# A nanobody at the tryptophan of thioredoxin

An exposed tryptophan sits beside the catalytic cysteine pair of the target, thioredoxin, offering a broad ring for a binder to lean on.

Target sequence: MTKYIKDINDTSFDKDVLKSKLPVLVDFWAGWCVPCKTVSIILDEISKKYINKIKIVKINVDLNKIVPEKFNIRGIPTLILFKNGKNIAQKVGSLTKNELISFIDNNI

Starting nanobody: QLQLVESGGGLVQAGGSLRLSCTASGSAYAMGWFRQGPGKEREFVAGIYVSSGETYYVDSVKGRFTISRDNAKNTLYLQMNSLKSEDTAVYYCAAKVGEYMLFGYWGKGTRVTVSS

Here is the predicted structure of the unmutated complex.
Amino acid sequence: MTKYIKDINDTSFDKDVLKSKLPVLVDFWAGWCVPCKTVSIILDEISKKYINKIKIVKINVDLNKIVPEKFNIRGIPTLILFKNGKNIAQKVGSLTKNELISFIDNNI
Amino acid sequence: QLQLVESGGGLVQAGGSLRLSCTASGSAYAMGWFRQGPGKEREFVAGIYVSSGETYYVDSVKGRFTISRDNAKNTLYLQMNSLKSEDTAVYYCAAKVGEYMLFGYWGKGTRVTVSS
Repeated sequence: MTKYIKDINDTSFDKDVLKSKLPVLVDFWAGWCVPCKTVSIILDEISKKYINKIKIVKINVDLNKIVPEKFNIRGIPTLILFKNGKNIAQKVGSLTKNELISFIDNNI
Repeated sequence: QLQLVESGGGLVQAGGSLRLSCTASGSAYAMGWFRQGPGKEREFVAGIYVSSGETYYVDSVKGRFTISRDNAKNTLYLQMNSLKSEDTAVYYCAAKVGEYMLFGYWGKGTRVTVSS
């Protein structure tokens, strides 16, 4: 994982996501999830483009149970864009690089 | 409702082997094994995608555990070799029925205890 994408957990979510000054893109993933690997690669490729525009964080749903339950995560990969502590956009399933860029750009 | 029944747990000395079995009542997109050690959260161990046969393992068990499936018996296996005390846990068979779904069907678990 690149230095521009932070792994977070249930205890840091409030600080790193809900109270962030920047919009935060949250990637819900697990190690067994094949399409999650594709999303991770795309996130690495685009992360430099969004420096100082959004934070990109990842949360492993096998190691963290509180946040995924709170946001009713029933499938992965799931991307949620948070702005001012609110879920403003969500996407379940794999997506192309251009779709991910559009998802971010259309909502920030 | 997809039902999953595990068997094969027991007490084994460190360095030993066990084979876990899980019989499923229906079709799944992927099946896997999770475990919950004393005082710990349930964690993924190994999984297999039913159609492709592709397998995945957590790093701590790679080279020691092998997941496999017998399609005719609709049975999932976990061969556990070179067992360590940290492998002590209740092992759960799990299944998911769609590509993007979480594992949503679970067995009741089978206990594995590894003594030193």

All structures and outcomes here are computed predictions, untested by experiment. Numbering runs sequentially along each chain, without an antibody scheme.

Initially, binder Phe44, Tyr56, Lys96, Leu102 and Phe103 surround that tryptophan, target Trp32. Binder Tyr49 meets the adjoining backbone, and binder Tyr100 lies against target Pro35 and Gly93. Each mutant is built on the running best, and its edits carry forward only if it takes over that role.

## Around the tryptophan

Would you expect Tyr56Trp with Phe103Gln to help this binder engage the target?

Prediction: No, the pair should greatly hinder engagement. Both original rings rest on target Trp32, and binder Tyr56 also touches target Val34. The mutant has no reliable pose, so either added bulk or a lost ring could be responsible.

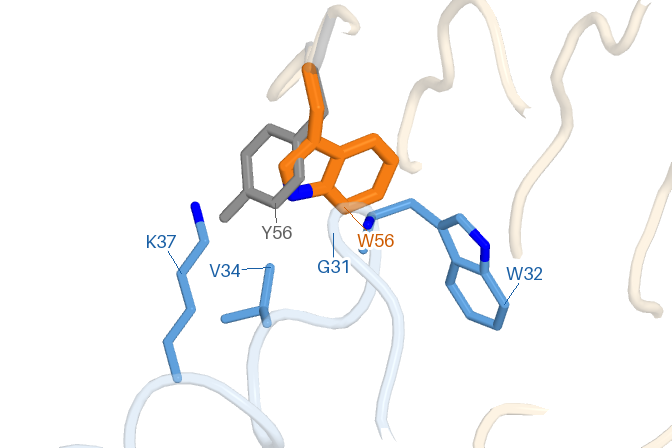
Tyr56Trp overlaid on the earlier pose, with the old side chain gray, the new one orange, and target Gly31, Trp32, Val34 and Lys37 blue. Only one of the repeated predictions is pictured each time, with dashes for its possible hydrogen bonds; the discussion ignores those that don't recur across predictions.

Are Tyr49Phe and Tyr56Asn together a help, a hindrance, or neither?

Prediction: A major hindrance. Binder Tyr49 hydrogen-bonds to the backbone of target Trp32 and Val34, while binder Tyr56 covers both residues. The edits remove a hydroxyl and an aromatic ring, plausibly weakening this patch, though the new contacts are uncertain.

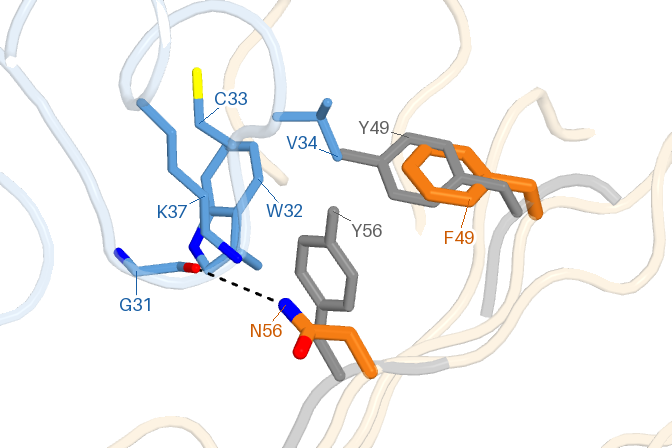
Tyr49Phe and Tyr56Asn beside target Trp32, Val34 and Lys37.

Tighter or looser binding after Thr55Ile and Met101Ser?

Prediction: Much tighter, and both edits enter the running best. Binder position 55 makes no steady target contact before or after, and position 101 only grazes target Trp32, Arg74 and Gly75 either way. The contacts do not explain the gain, and neither edit can take sole credit.

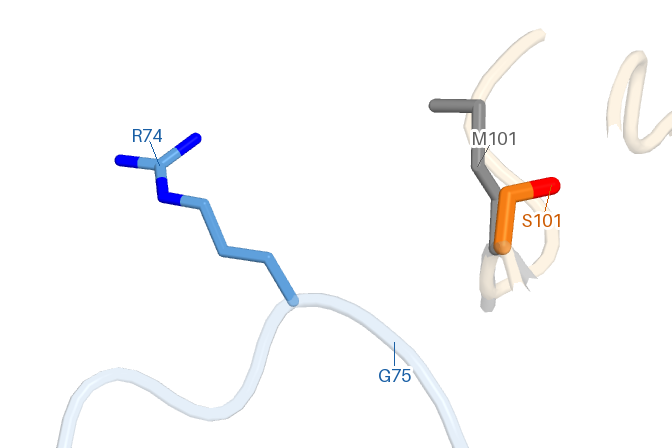
Met101Ser near target Arg74 and Gly75.

Should Tyr49Ile with Leu102Tyr improve engagement?

Prediction: No, it should suffer badly. Isoleucine cannot reproduce the side-chain hydrogen bonds of binder Tyr49. Binder Leu102 nestles among target Trp32, Arg74 and Ile76, where tyrosine may be too large, but no dependable pose confirms this.

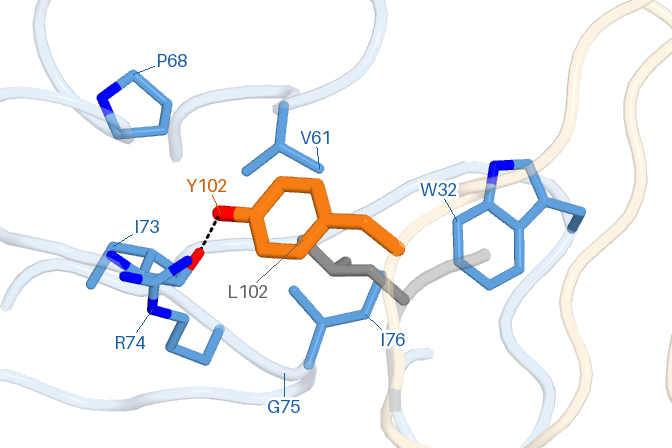
Leu102Tyr among target Trp32, Ile73, Arg74 and Ile76.

What is the verdict on Glu99Asp with Leu102Ile: help, hindrance, or neither?

Prediction: A severe hindrance, despite the conservative chemistry. Binder Glu99 only brushes target Pro35, whereas binder Leu102 combines packing with a backbone hydrogen bond to target Arg74. Branching nearer the backbone might spoil that fit, although the mutant cannot be placed confidently and either edit could contribute.

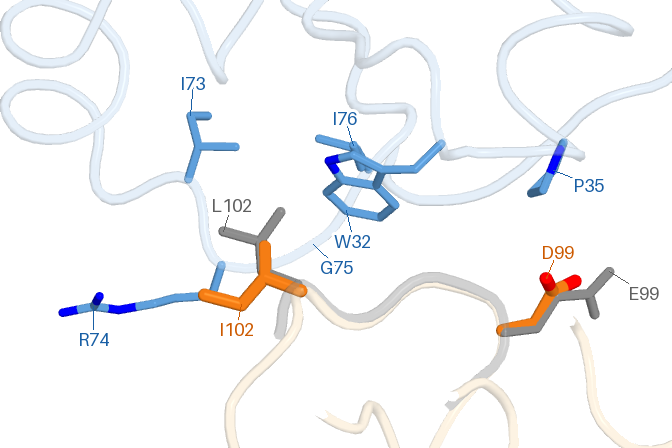
Glu99Asp and Leu102Ile with target Trp32, Pro35, Arg74 and Ile76.

## The helix at target Val34

Does the binder hold more tightly or more loosely with Glu54Phe?

Prediction: More tightly, so Phe54 joins Ile55 and Ser101 in the running best. The glutamate forms a salt bridge with target Lys37, while the phenylalanine rests on target Val34 instead. Covering a hydrophobic side chain may be worth more here than a charge pair that competes with water.

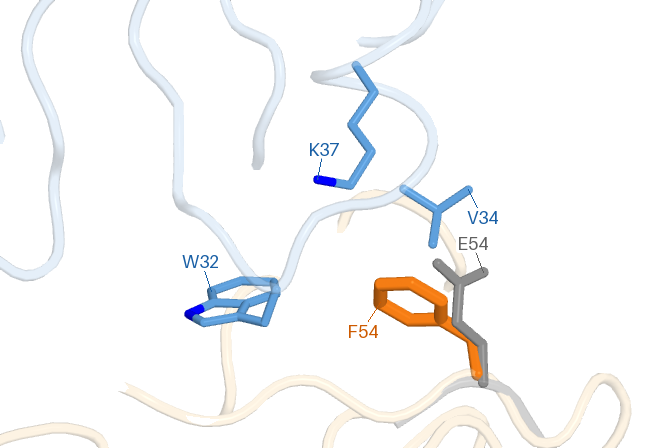
Glu54Phe beside target Trp32, Val34 and Lys37.

Would you expect Tyr49Phe with Glu99Gly to help?

Prediction: No, engagement should fall sharply, and no trustworthy pose emerges. Phenylalanine lacks the hydroxyl that binder Tyr49 offers the target backbone. Glycine removes a side chain that skims target Pro35 and may also make the binder loop floppier.

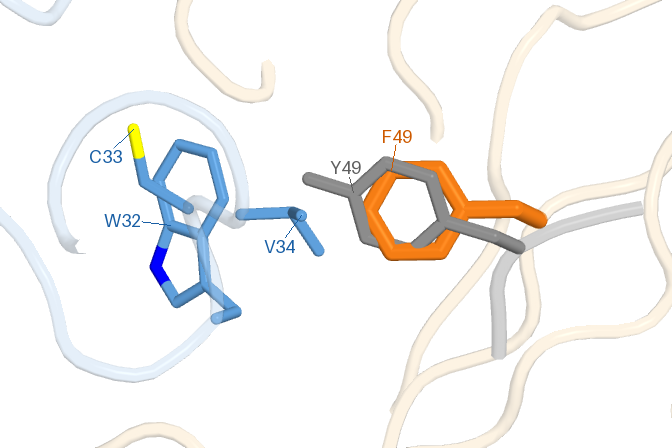
Tyr49Phe next to target Trp32, Cys33 and Val34.

Help, hindrance, or neither: Tyr49Glu with Lys96Asn?

Prediction: A large hindrance. In the running best, Tyr49 lies on target Val34 and Lys96 on target Trp32. The new arrangement is unresolved, but a charge seems ill suited to the valine, and asparagine may be too short to reach the tryptophan.

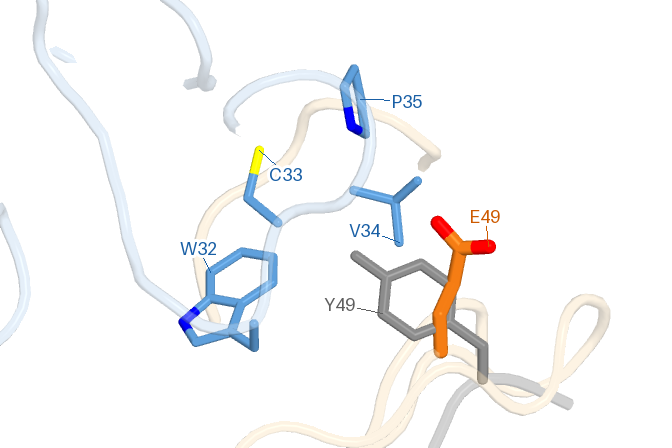
Tyr49Glu with target Trp32, Cys33, Val34 and Pro35.

## The loop at target Arg74

Tighter or looser binding after Ser101Tyr?

Prediction: Looser. Like serine, the tyrosine makes only glancing contact with target Trp32, Arg74 and Gly75. Binder Glu99 gains packing against target Pro35, so the contacts offer no clear reason for the decline.

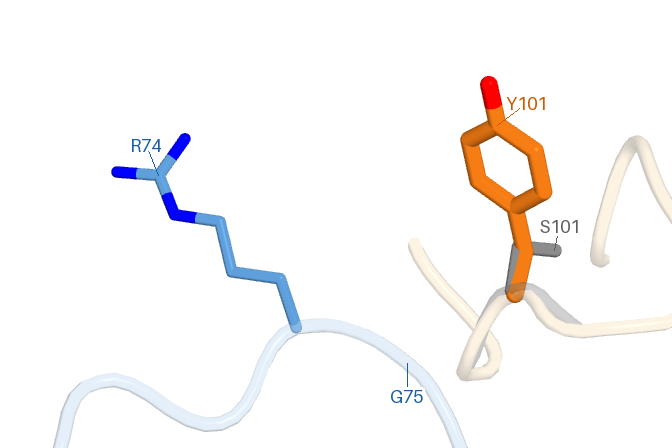
Ser101Tyr near target Arg74 and Gly75.

Should Ser101Phe help the binder engage?

Prediction: No, it should hinder engagement. The same marginal contacts persist. Since both aromatic rings fare worse than serine, and the earlier gain includes replacing methionine, binder position 101 may prefer a small side chain.

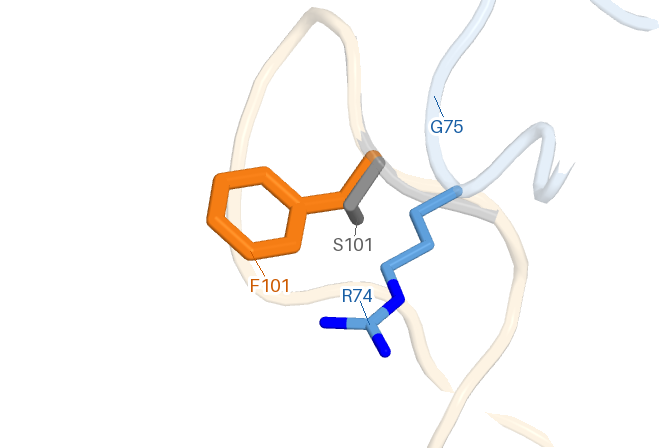
Ser101Phe near target Arg74 and Gly75.

What is the verdict on Lys96Glu with Leu102Ala?

Prediction: A serious hindrance, leaving the pose uncertain. Both original side chains press on target Trp32, and the leucine also spans target Arg74, Gly75 and Ile76. Alanine probably leaves that space underfilled, while the charge reversal may carry its own cost.

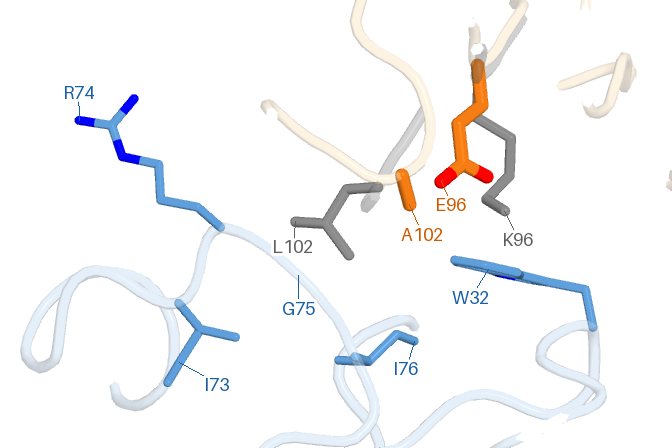
Lys96Glu and Leu102Ala overlaid on the earlier pose, with target Trp32, Arg74 and Ile76.

## Across the binding face and its rim

With Ile55, Ser101 and Phe54 now in the binder, is binding tighter or looser after Tyr49Phe and Tyr56Asn?

Prediction: Much looser again, this time with a pose to inspect. Binder Phe49 still touches target Val34 but loses the backbone hydrogen bonds. Binder Asn56 trades packing on target Gly31 and Trp32 for a hydrogen bond to target Lys37. Elsewhere, binder Phe34 meets target Trp32, and binder Arg42 approaches the like-charged target Lys65. The new contacts apparently cannot replace the old.

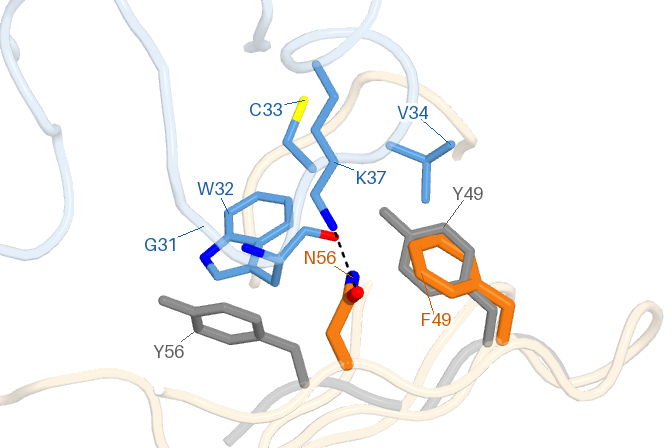
Tyr49Phe and Tyr56Asn with target Gly31, Trp32, Val34 and Lys37.

Would you expect Val97Gln with Gly104Asn to help?

Prediction: No, engagement seems essentially unaffected, and the running best stays. Neither binder position has a lasting target contact before or after, which fits the neutral result.

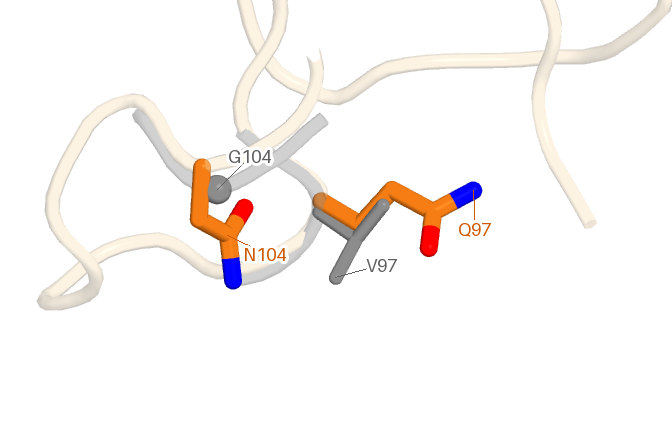
Val97Gln and Gly104Asn, with no target residue close enough to draw.

Are Tyr100Leu and Ser101Tyr a help, a hindrance, or neither?

Prediction: A major hindrance, with no reliable placement. Binder Tyr100 lies against target Pro35, Gly93 and Ser94, hydrogen-bonds to that serine, and pairs backbones with target Ile76. Ser101Tyr alone costs less, suggesting that losing the ring and hydroxyl at position 100 adds to the damage.

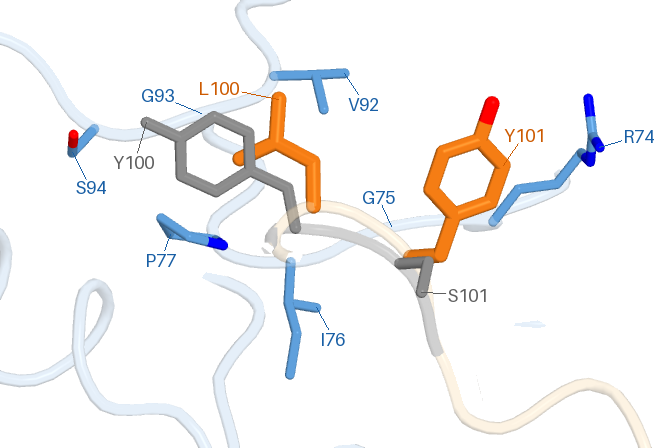
Tyr100Leu and Ser101Tyr with target Arg74, Ile76, Gly93 and Ser94.

## The tryptophan and its flanks

Tighter or looser binding after Phe103Pro?

Prediction: Far looser. Proline still touches target Trp32, binder Ala30 and Phe34 gain contact with it, and binder Lys96 hydrogen-bonds to its backbone. However, binder Leu102 loses its hold on that tryptophan. Proline may reshape the loop, and extra contacts need not mean a better fit.

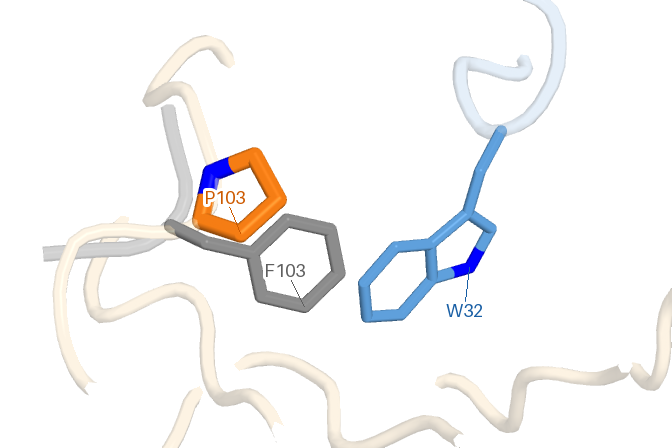
Phe103Pro beside target Trp32.

Should Tyr56Ile with Leu102Arg aid engagement?

Prediction: No, they should impair it greatly. One edit removes the ring lying over target Gly31 and Trp32, and the other puts a positive charge where leucine meets target Arg74. Poor packing and repulsion are plausible, though the new geometry is uncertain.

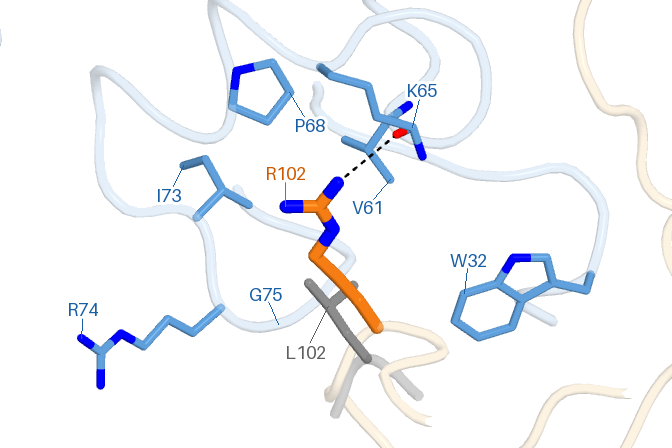
Leu102Arg among target Trp32, Lys65, Ile73 and Arg74.

What is the verdict on Tyr49Gly alone?

Prediction: A large hindrance. Glycine keeps no steady target contact, giving up both the packing on target Val34 and the hydrogen bonds to the backbone of target Trp32 and Val34. This isolates the tyrosine's importance without separating the roles of ring and hydroxyl.

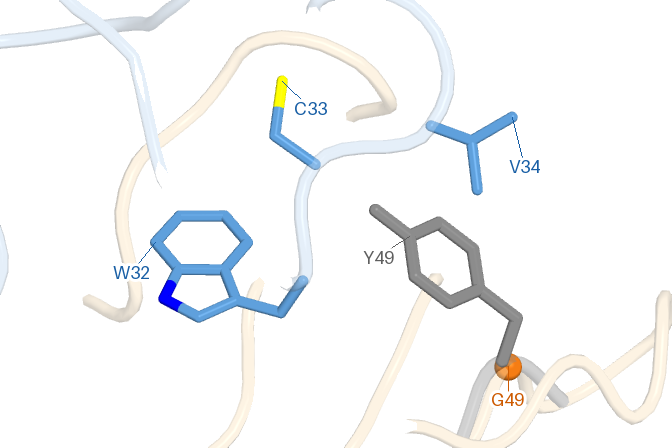
Tyr49Gly next to target Trp32, Cys33 and Val34.

Is binding tighter or looser with Tyr49Ala and Leu102Phe?

Prediction: Much looser, and the pose is unresolved. Alanine lacks the tyrosine's reach toward target Val34, while phenylalanine may crowd the space between target Trp32 and Ile76. Losing binder Tyr49 could suffice to explain the result.

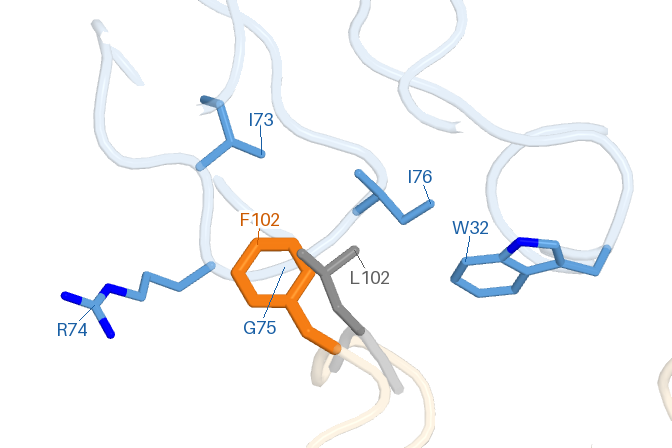
Leu102Phe overlaid on the earlier pose, with target Trp32, Arg74 and Ile76.

Would you expect Leu102Val to help this binder engage the target?

Prediction: No, it should hinder engagement. Valine keeps contact with target Arg74, Gly75 and Ile76 and makes a backbone hydrogen bond to that arginine, but no longer reaches target Trp32. Leucine's extra length seems useful for bridging the two target loops.

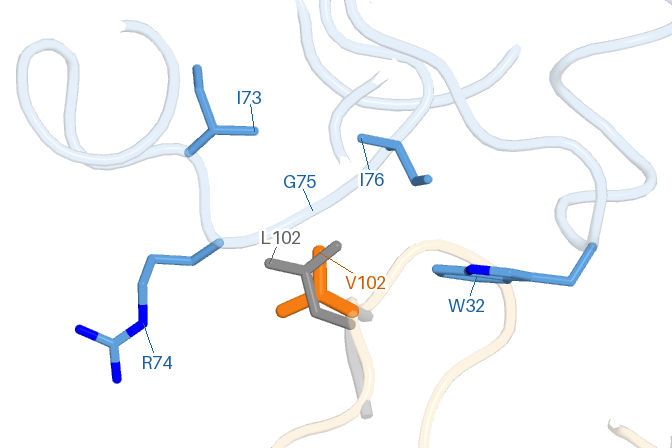
Leu102Val among target Trp32, Arg74, Gly75 and Ile76.

## The whole interface

The overall best carries Glu54Phe, Thr55Ile and Met101Ser. It is predicted to be far better than the start, with a confidently modelled interface.

Final sequence: QLQLVESGGGLVQAGGSLRLSCTASGSAYAMGWFRQGPGKEREFVAGIYVSSGFIYYVDSVKGRFTISRDNAKNTLYLQMNSLKSEDTAVYYCAAKVGEYSLFGYWGKGTRVTVSS

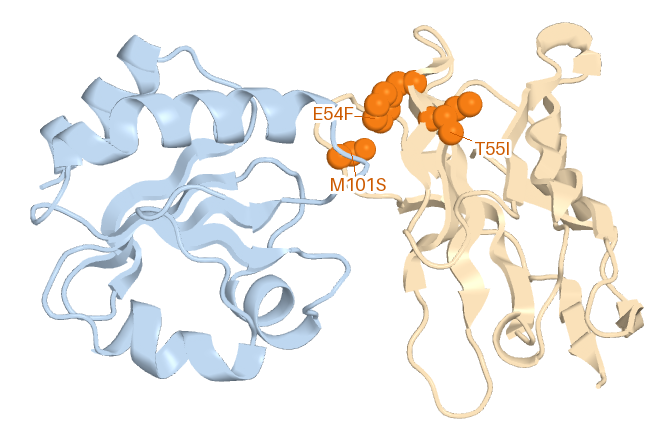
The final complex, with the target pale blue, the binder pale orange, and side chains that differ from the start as orange spheres.

The predictions favor a binder that encloses target Trp32 with aromatic rings at positions 44, 56 and 103, alongside Lys96 and a Leu102 long enough to span to the target's Arg74 loop. They favor tyrosines that both pack and hydrogen-bond: binder Tyr49 at target Trp32 and Val34, and binder Tyr100 at target Pro35 and Ser94. A hydrophobic ring at binder position 54 suits target Val34, and a small residue seems best at binder position 101.

Single edits support Tyr49, Phe54, Ser101, Leu102 and Phe103 in the binder. The case for Ile55, Tyr56, Lys96 and Tyr100 comes from paired edits, and that for Phe44 from its contact alone. The binder changes to avoid, on these predictions, are stripping Tyr49, shortening Leu102, placing proline at 103 or an aromatic ring at 101, and probably trading packing around the target tryptophan for polar side chains.